# Designing a minibinder against a clostridial phage tail protein

The target is a phage tail protein from Clostridia, and the sequence used here may be just one domain of it. Its binding site is built mostly from β-strands and loops, drawn from the N-terminus and from segments later in the chain.

Target sequence: MAVYFGTNKVLDNGVAGTSLVLGHADTHSANGTDPITPESIGAAPTQHTHTYAAVPTVQTVTIPVSGWTSYSFGCTQTVSVTGMRGTSLVIVTAHPDSYDPYMAARVRCTVQGWEALTFSSRRIPSEDLMVNVMILG

The starting binder has 65 residues, forming a helix and three strands.

Starting sequence: QSRKQIIAVLRKAALENLKIIEQAAKDGKKVVPLKFMHRGREYVMHLSRMPNGDWEILFDPFDLN

Predicted starting complex, target first:
């Protein structure tokens, strides 16, 4: 089990102080033959393709009051969000039932990651919050 | 702080919290908050579970405000 920060392996479980073993991966196999030819595809003189926008996904995500971590600069919590990527285009809004406690704690989405969103706040909210998460692509 | 210094601090913080990380893996957790001290201040890093079972630090703890 390892821990990464970007491309850097900062921890390797059970192998203290071992750098990543680099560079004895010989490229032993040349699997490069792919005989795709123009004749095998069957060209048409005029063709157009319609590109459709990805279908947005909508989820209601709970940010539990018990999940906040206080630290020197505020509070933060990362919650699991299915389908989330660091590069996703996302819209996050407080559910109407959570609007007041969300605003009172000054909650904001501060990080997008793999299957996760991170929220930050000035104080721990008074209750569990619900947010609507729309992933557009 | 230089990138090299940040990585060294995060390595130390992960080592200090290794048992918490191992327990989170056993418990099937997808996200783990870890606190650490640096120069008299408390910081937090969040680890997210990768598909291969390893962990990723989601953000630079010194840039989260």
């Amino acid at each position: 089990m390892a821990v990464y920060f970007g491309t850097n392996k900062v921890l390797d479980n059970g192998v203290a102080g071992t750098s990543l073993v680099l560079g004895h991966a010989d490229t032993h196999s040349a699997n490069g033959t792919d005989p795709i030819t123009p004749e095998s595809i069957g060209a048409a003189p005029t063709q157009h393709t319609h590109t459709y926008a990805a279908v947005p996904t909508v989820q209601t995500v709970t940010i539990p009051v018990s999940g906040w971590t206080s630290y020197s600069f505020g509070c933060t919590q990362t919650v699991s969000v299915t389908g989330m990527r660091g590069t996703s285009l996302v819209i996050v809004t407080a559910h109407p039932d959570s609007y007041d406690p969300y605003m009172a704690a000054r909650v904001r989405c501060t990080v997008q990651g793999w299957e996760a969103l991170t929220f930050s706040s000035r104080r721990i909210p008074s209750e569990d919050l619900m947010v609507n998460v729309m992933i557009l692509g | 702080q230089s990138r090299k210094q940040i990585i060294a601090v995060l390595r130390k913080a992960a080592l200090e919290n290794l048992k918490i990380i191992e327990q989170a893996a056993k418990d099937g957790k997808k996200v783990v908050p870890l606190k650490f001290m640096h120069r008299g201040r408390e910081y937090v890093m969040h680890l997210s579970r990768m598909p291969n079972g390893d962990w990723e630090i989601l953000f630079d703890p010194f840039d989260l405000n």

All structures and binding outcomes here are computed, not measured. Each candidate adds mutations to the current lead, initially the starting binder, and is compared with it. Mutations always come in groups, so any explanation is an inference.

## 1. What does A14→E + Y43→Q + L64→I do?

Predicted affinity falls sharply, and no reliable pose emerges. In the lead, helix residue A14 touches target L11, strand residue Y43 meets target F73, and loop residue L64 rests on target T76. Putting polar side chains against the greasy leucine and phenylalanine may be costly.

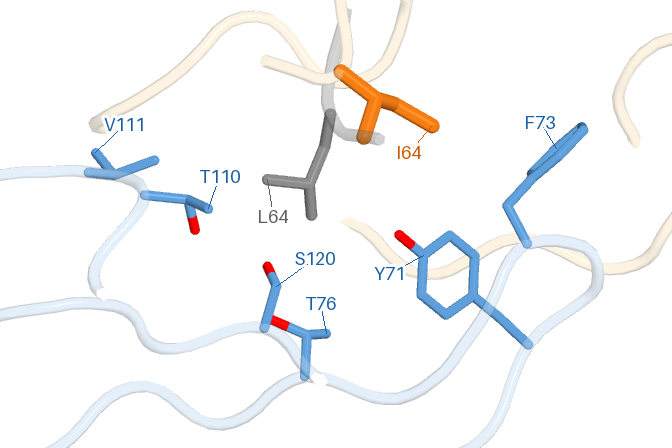
L64→I, overlaid on the earlier pose near target Y71, F73 and T76, with the old side chain gray, the new one orange and target residues blue. These views use one predicted model apiece and draw its polar contacts as dashes; the discussion ignores those that don't recur across predictions.

## 2. How does M50→I + P51→V + I57→L fare?

The candidate suffers a large fall in predicted affinity and cannot be placed confidently. Binder M50 only grazes target Y4, but loop residue P51 lies against target W114. Binder I57 pairs its backbone with target Y4 while contacting V3 and F5. Losing proline's rigidity or isoleucine's strand-favoring β-branch could disturb this arrangement.

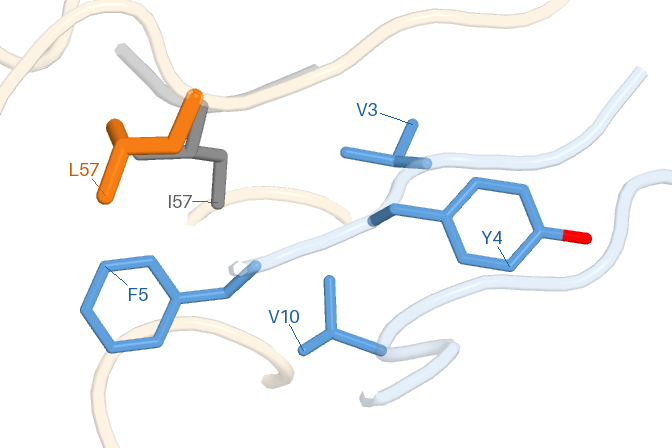
I57→L, overlaid on the earlier pose beside target V3, Y4, F5 and V10.

## 3. What follows from R11→Q + L58→E?

Predicted affinity falls steeply, leaving the pose uncertain. From the binder's helix, R11 hydrogen-bonds to the backbone of target V10, while L58 on the third strand leans on target T78. Glutamine may be too short for that bond, and glutamate puts a charge at a nonpolar contact.

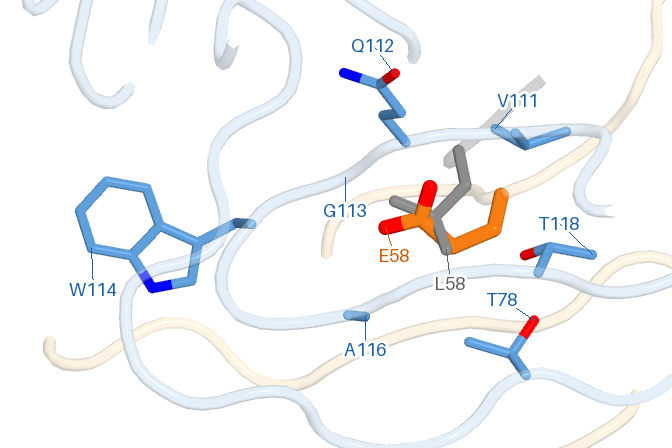
L58→E near target T78, V111 and W114.

## 4. What happens with K30→Q + H46→T?

Predicted affinity again falls a long way, with no dependable pose. Binder K30 scarcely reaches target S80, whereas H46, on the second strand, covers target T76, Q77 and T78 and hydrogen-bonds to T78. The shorter threonine probably cannot span that patch.

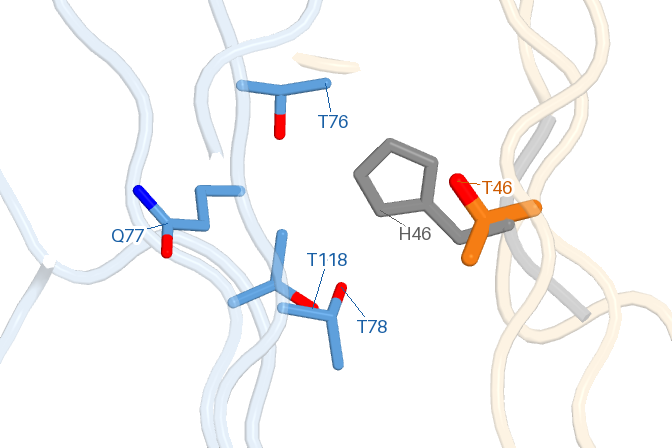
H46→T beside target T76, Q77 and T78.

## 5. Where does K35→W + I57→Q + N65→W lead?

It brings a large fall in predicted affinity and no clear placement. Binder K35 touches target T69 and hydrogen-bonds to the backbone of S70, which a rigid tryptophan might not manage. Glutamine makes the binder's contact with target V3 and F5 polar. The binder's terminal N65 only brushes target Y71.

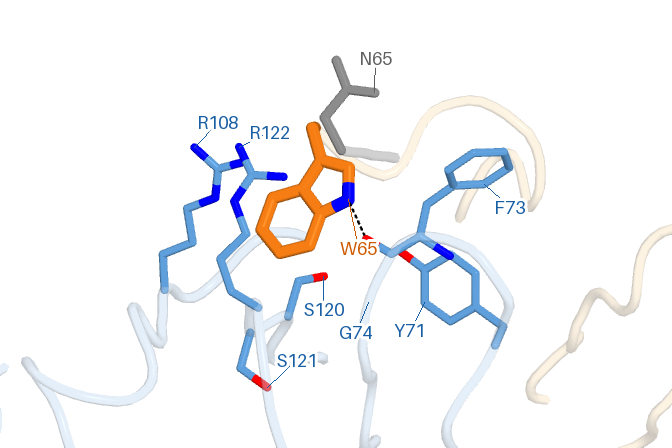
N65→W near target Y71, F73 and R122.

## 6. What does F62→P + D63→L change?

Predicted affinity rises sharply, and this candidate becomes the current lead. Neither binder loop position had a steady contact; P62 still has none, and L63 merely grazes target F73. Elsewhere, binder I6 gains target F5, M50 gains target W114, and H46 adds a hydrogen bond to target T76, while binder L47, L58 and F59 lose contacts. Proline may stiffen the loop, but the mutated residues' own contacts do not explain the gain.

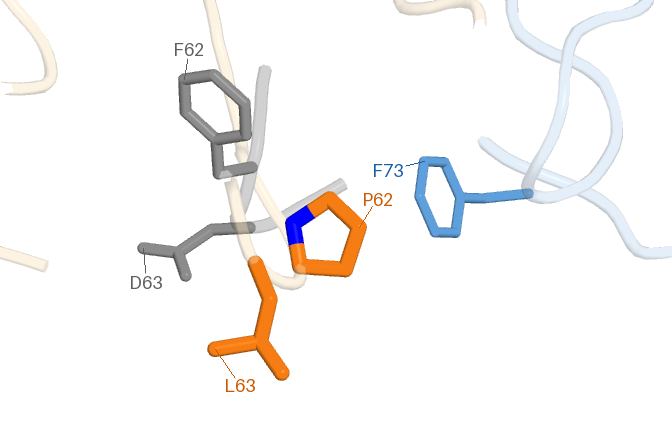
F62→P + D63→L near target F73, with the old binder overlaid on the new pose.

## 7. How does A14→F + P51→Y turn out?

Predicted affinity falls heavily. Binder F14 adds target M1 and V3 to alanine's contact with L11, and binder Y51 still meets target W114, although binder I21 leaves target M1. Extra contact is no guarantee: the helix may be crowded, or the loop may miss its proline.

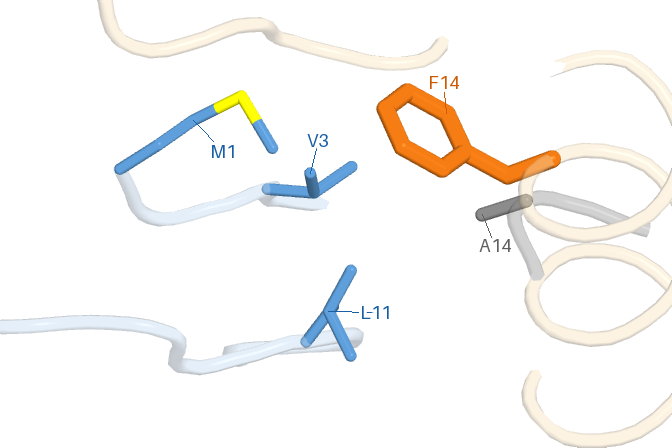
A14→F beside target M1, V3 and L11.

## 8. What comes of E42→T + V44→T?

The result is a steep fall in predicted affinity, without a trustworthy pose. On the binder's second strand, E42 pairs its backbone with target S72 and touches Y71, while V44 sits against target Y71 and T76. Threonine matches valine's shape but may bury a hydroxyl unfavorably.

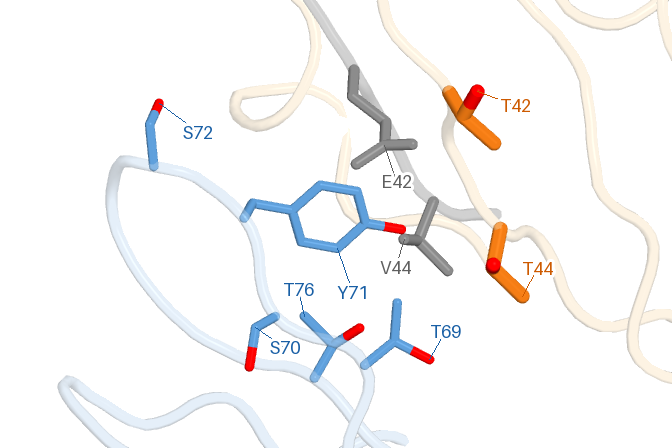
E42→T + V44→T along target T69, Y71, S72 and T76.

## 9. What is the effect of L18→Y + R49→I?

Predicted affinity barely moves, so the lead stays. In the binder's helix, Y18 turns glancing contacts into packing on target M1 and L11 and a hydrogen bond to N13. Binder position 49 only skims target W114 either way. Losses elsewhere, including binder I7 on target N8, may offset the gains.

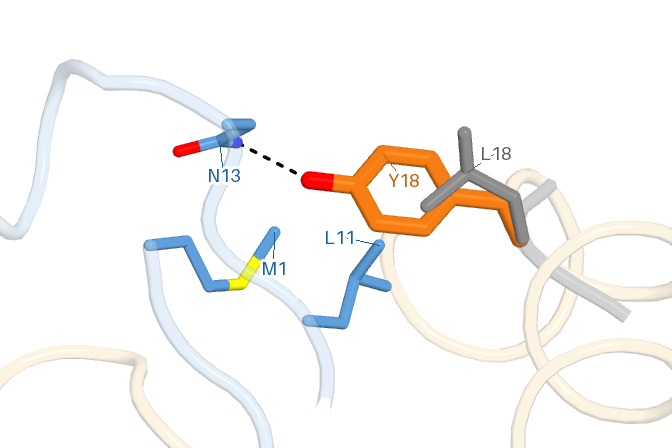
L18→Y beside target M1, L11 and N13.

## 10. How does L10→V + P51→V perform?

Predicted affinity falls markedly, and no convincing pose remains. Binder L10 reaches from the helix to target F5; valine is shorter and less suited to helices. Binder P51, beside target W114, has now been replaced in three unsuccessful candidates, though never alone.

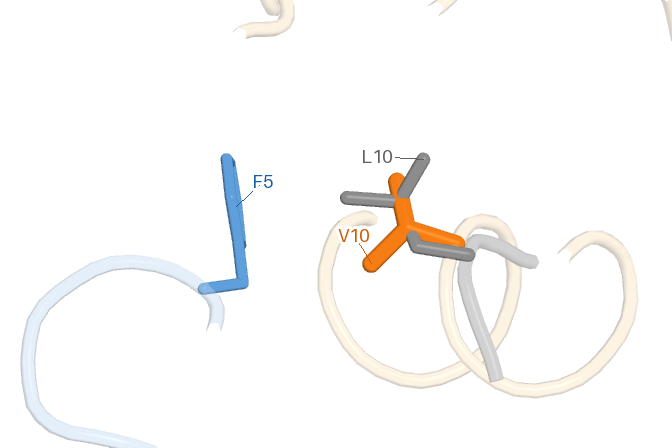
L10→V beside target F5.

## 11. What does V31→F + D60→N bring?

Predicted affinity rises, making this the current lead. On the binder's first strand, V31 touched only target T78, whereas F31 spreads over T78, V79, S80 and A116. Binder loop position 60 hardly touches target T110 and V111 before or after. The broad ring plausibly outweighs losses elsewhere, including binder S48's hydrogen bond to target W114, though removing aspartate's charge could also help.

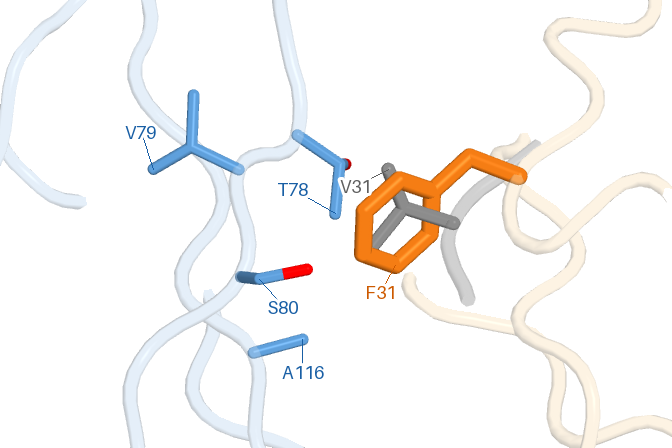
V31→F against target T78, V79, S80 and A116.

## 12. What happens with I6→T + Y43→L + M50→Y?

There is a clear rise in predicted affinity, and all three mutations enter the current lead. Binder T6 keeps target F5, and binder L43 keeps target F73. At the end of the binder's second strand, Y50 retains target W114 and trades H24 for H28, perhaps benefiting from ring-to-ring contact. Binder P33 also gains target T69, and binder E56 gains target G113.

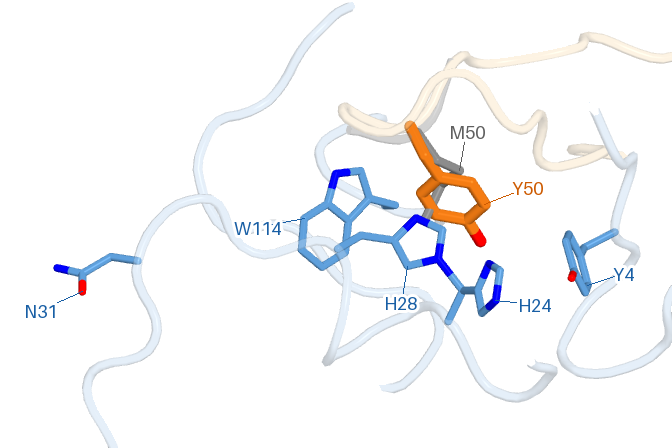
M50→Y among target H24, H28 and W114.

## 13. How does R3→H + I57→V compare?

Predicted affinity is essentially unchanged, and the lead is kept. Binder H3 swaps arginine's packing on target F5 for a hydrogen bond to N8. Binder V57 loses target V3 and V10 but keeps F5 and the backbone pairing with Y4. Valine's β-branch may preserve the strand better than the leucine or glutamine tried earlier.

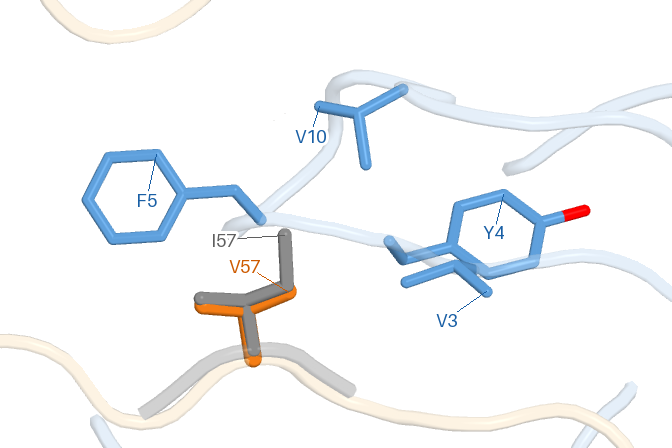
I57→V beside target V3, Y4, F5 and V10.

## 14. What results from V44→E + H46→S?

A large fall in predicted affinity follows. Binder E44 hydrogen-bonds to target T69 and Y71 but gives up valine's packing on Y71 and T76. Binder S46 touches only target T78, losing histidine's hydrogen bonds. Binder E42's backbone pairing with target S72 also disappears, suggesting that these side chains hold the strand in place.

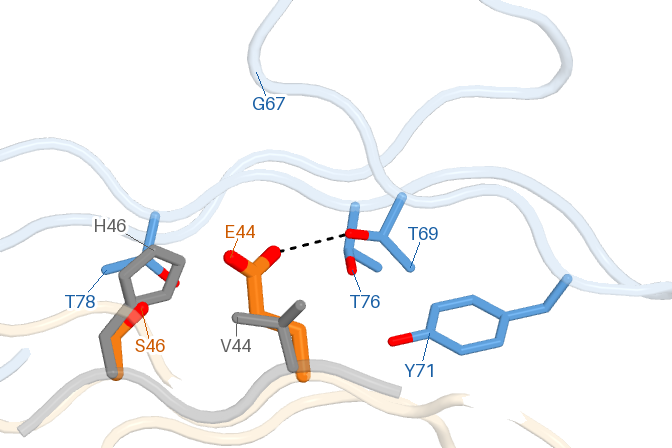
V44→E + H46→S near target T69, Y71, T76 and T78, with the old binder overlaid on the new pose.

## 15. How does L10→E + F31→K fare?

Predicted affinity falls drastically, and the binder's placement becomes uncertain. Binder L10 rests on target F5, and binder F31 covers the target patch around V79 and A116. Both become charged, probably making burial costly.

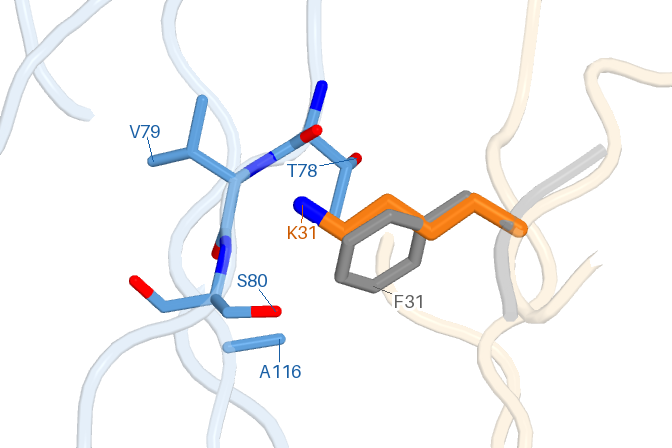
F31→K, overlaid on the earlier pose by target T78, V79, S80 and A116.

## 16. What does I7→F + F59→W do?

Predicted affinity falls, though less dramatically. Helix residue F7 extends the binder's contact from target N8 to K9 and V10, and binder loop residue W59 now presses on target F5. Binder E56 loses target G113. Crowding is possible, but the contacts offer no clear explanation.

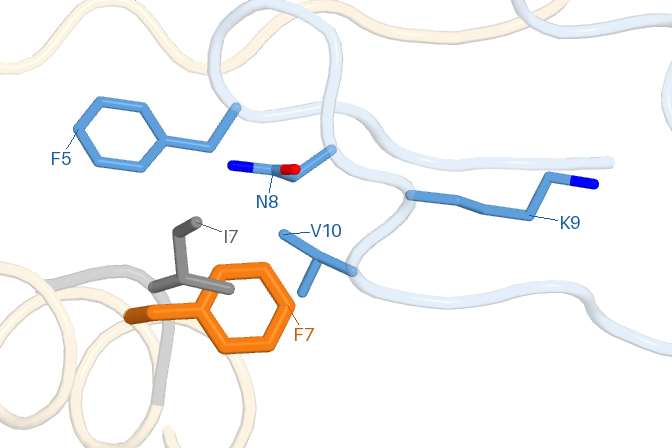
I7→F beside target F5, N8, K9 and V10.

## 17. What follows from A25→L + E56→D?

Predicted affinity holds about level, so neither mutation is kept. Helix residue L25 gives the binder a new contact with target M1. On the binder's third strand, D56 preserves the hydrogen bond to target W114's backbone while shifting its packing from G113 to W114.

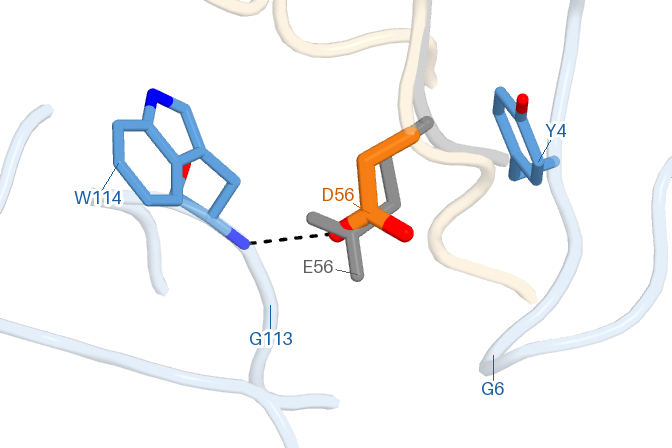
E56→D near target G113 and W114.

## What does this target want from a binder?

The best design is candidate 12, carrying I6→T + V31→F + Y43→L + M50→Y + D60→N + F62→P + D63→L. Its predicted affinity is far above the start's, and its interface is modelled with confidence.

Final sequence: QSRKQTIAVLRKAALENLKIIEQAAKDGKKFVPLKFMHRGRELVMHLSRYPNGDWEILFNPPLLN

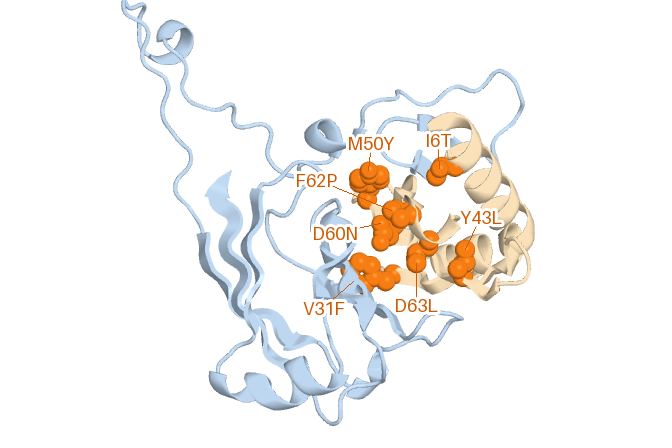
The final complex, with the target pale blue, the binder pale orange and side chains changed from the start as orange spheres.

The predictions favor backbone pairing in two places: binder W55 and I57 with target A2 and Y4, and binder E42 with target S72. Supporting these are a β-branched hydrophobic residue at binder position 57, valine at 44 against target Y71 and T76, and histidine at 46 bonding to target T76 and T78. From the binder's helix, L10 covers target F5 and R11 bonds to target V10's backbone.

They also favor aromatic rings at binder positions 31, over target T78 to S80, and 50, beside target H28 and W114, with proline kept at 51. The binder's P62 and L63 accompany the largest predicted gain, and L63 ends up against target Y71 and F73.

The predictions argue against charged or polar replacements at binder positions 10, 31, 44 and 57, shortening position 46, and bulky rings at 7 or 14. Since no mutation is tested alone, each preference remains provisional.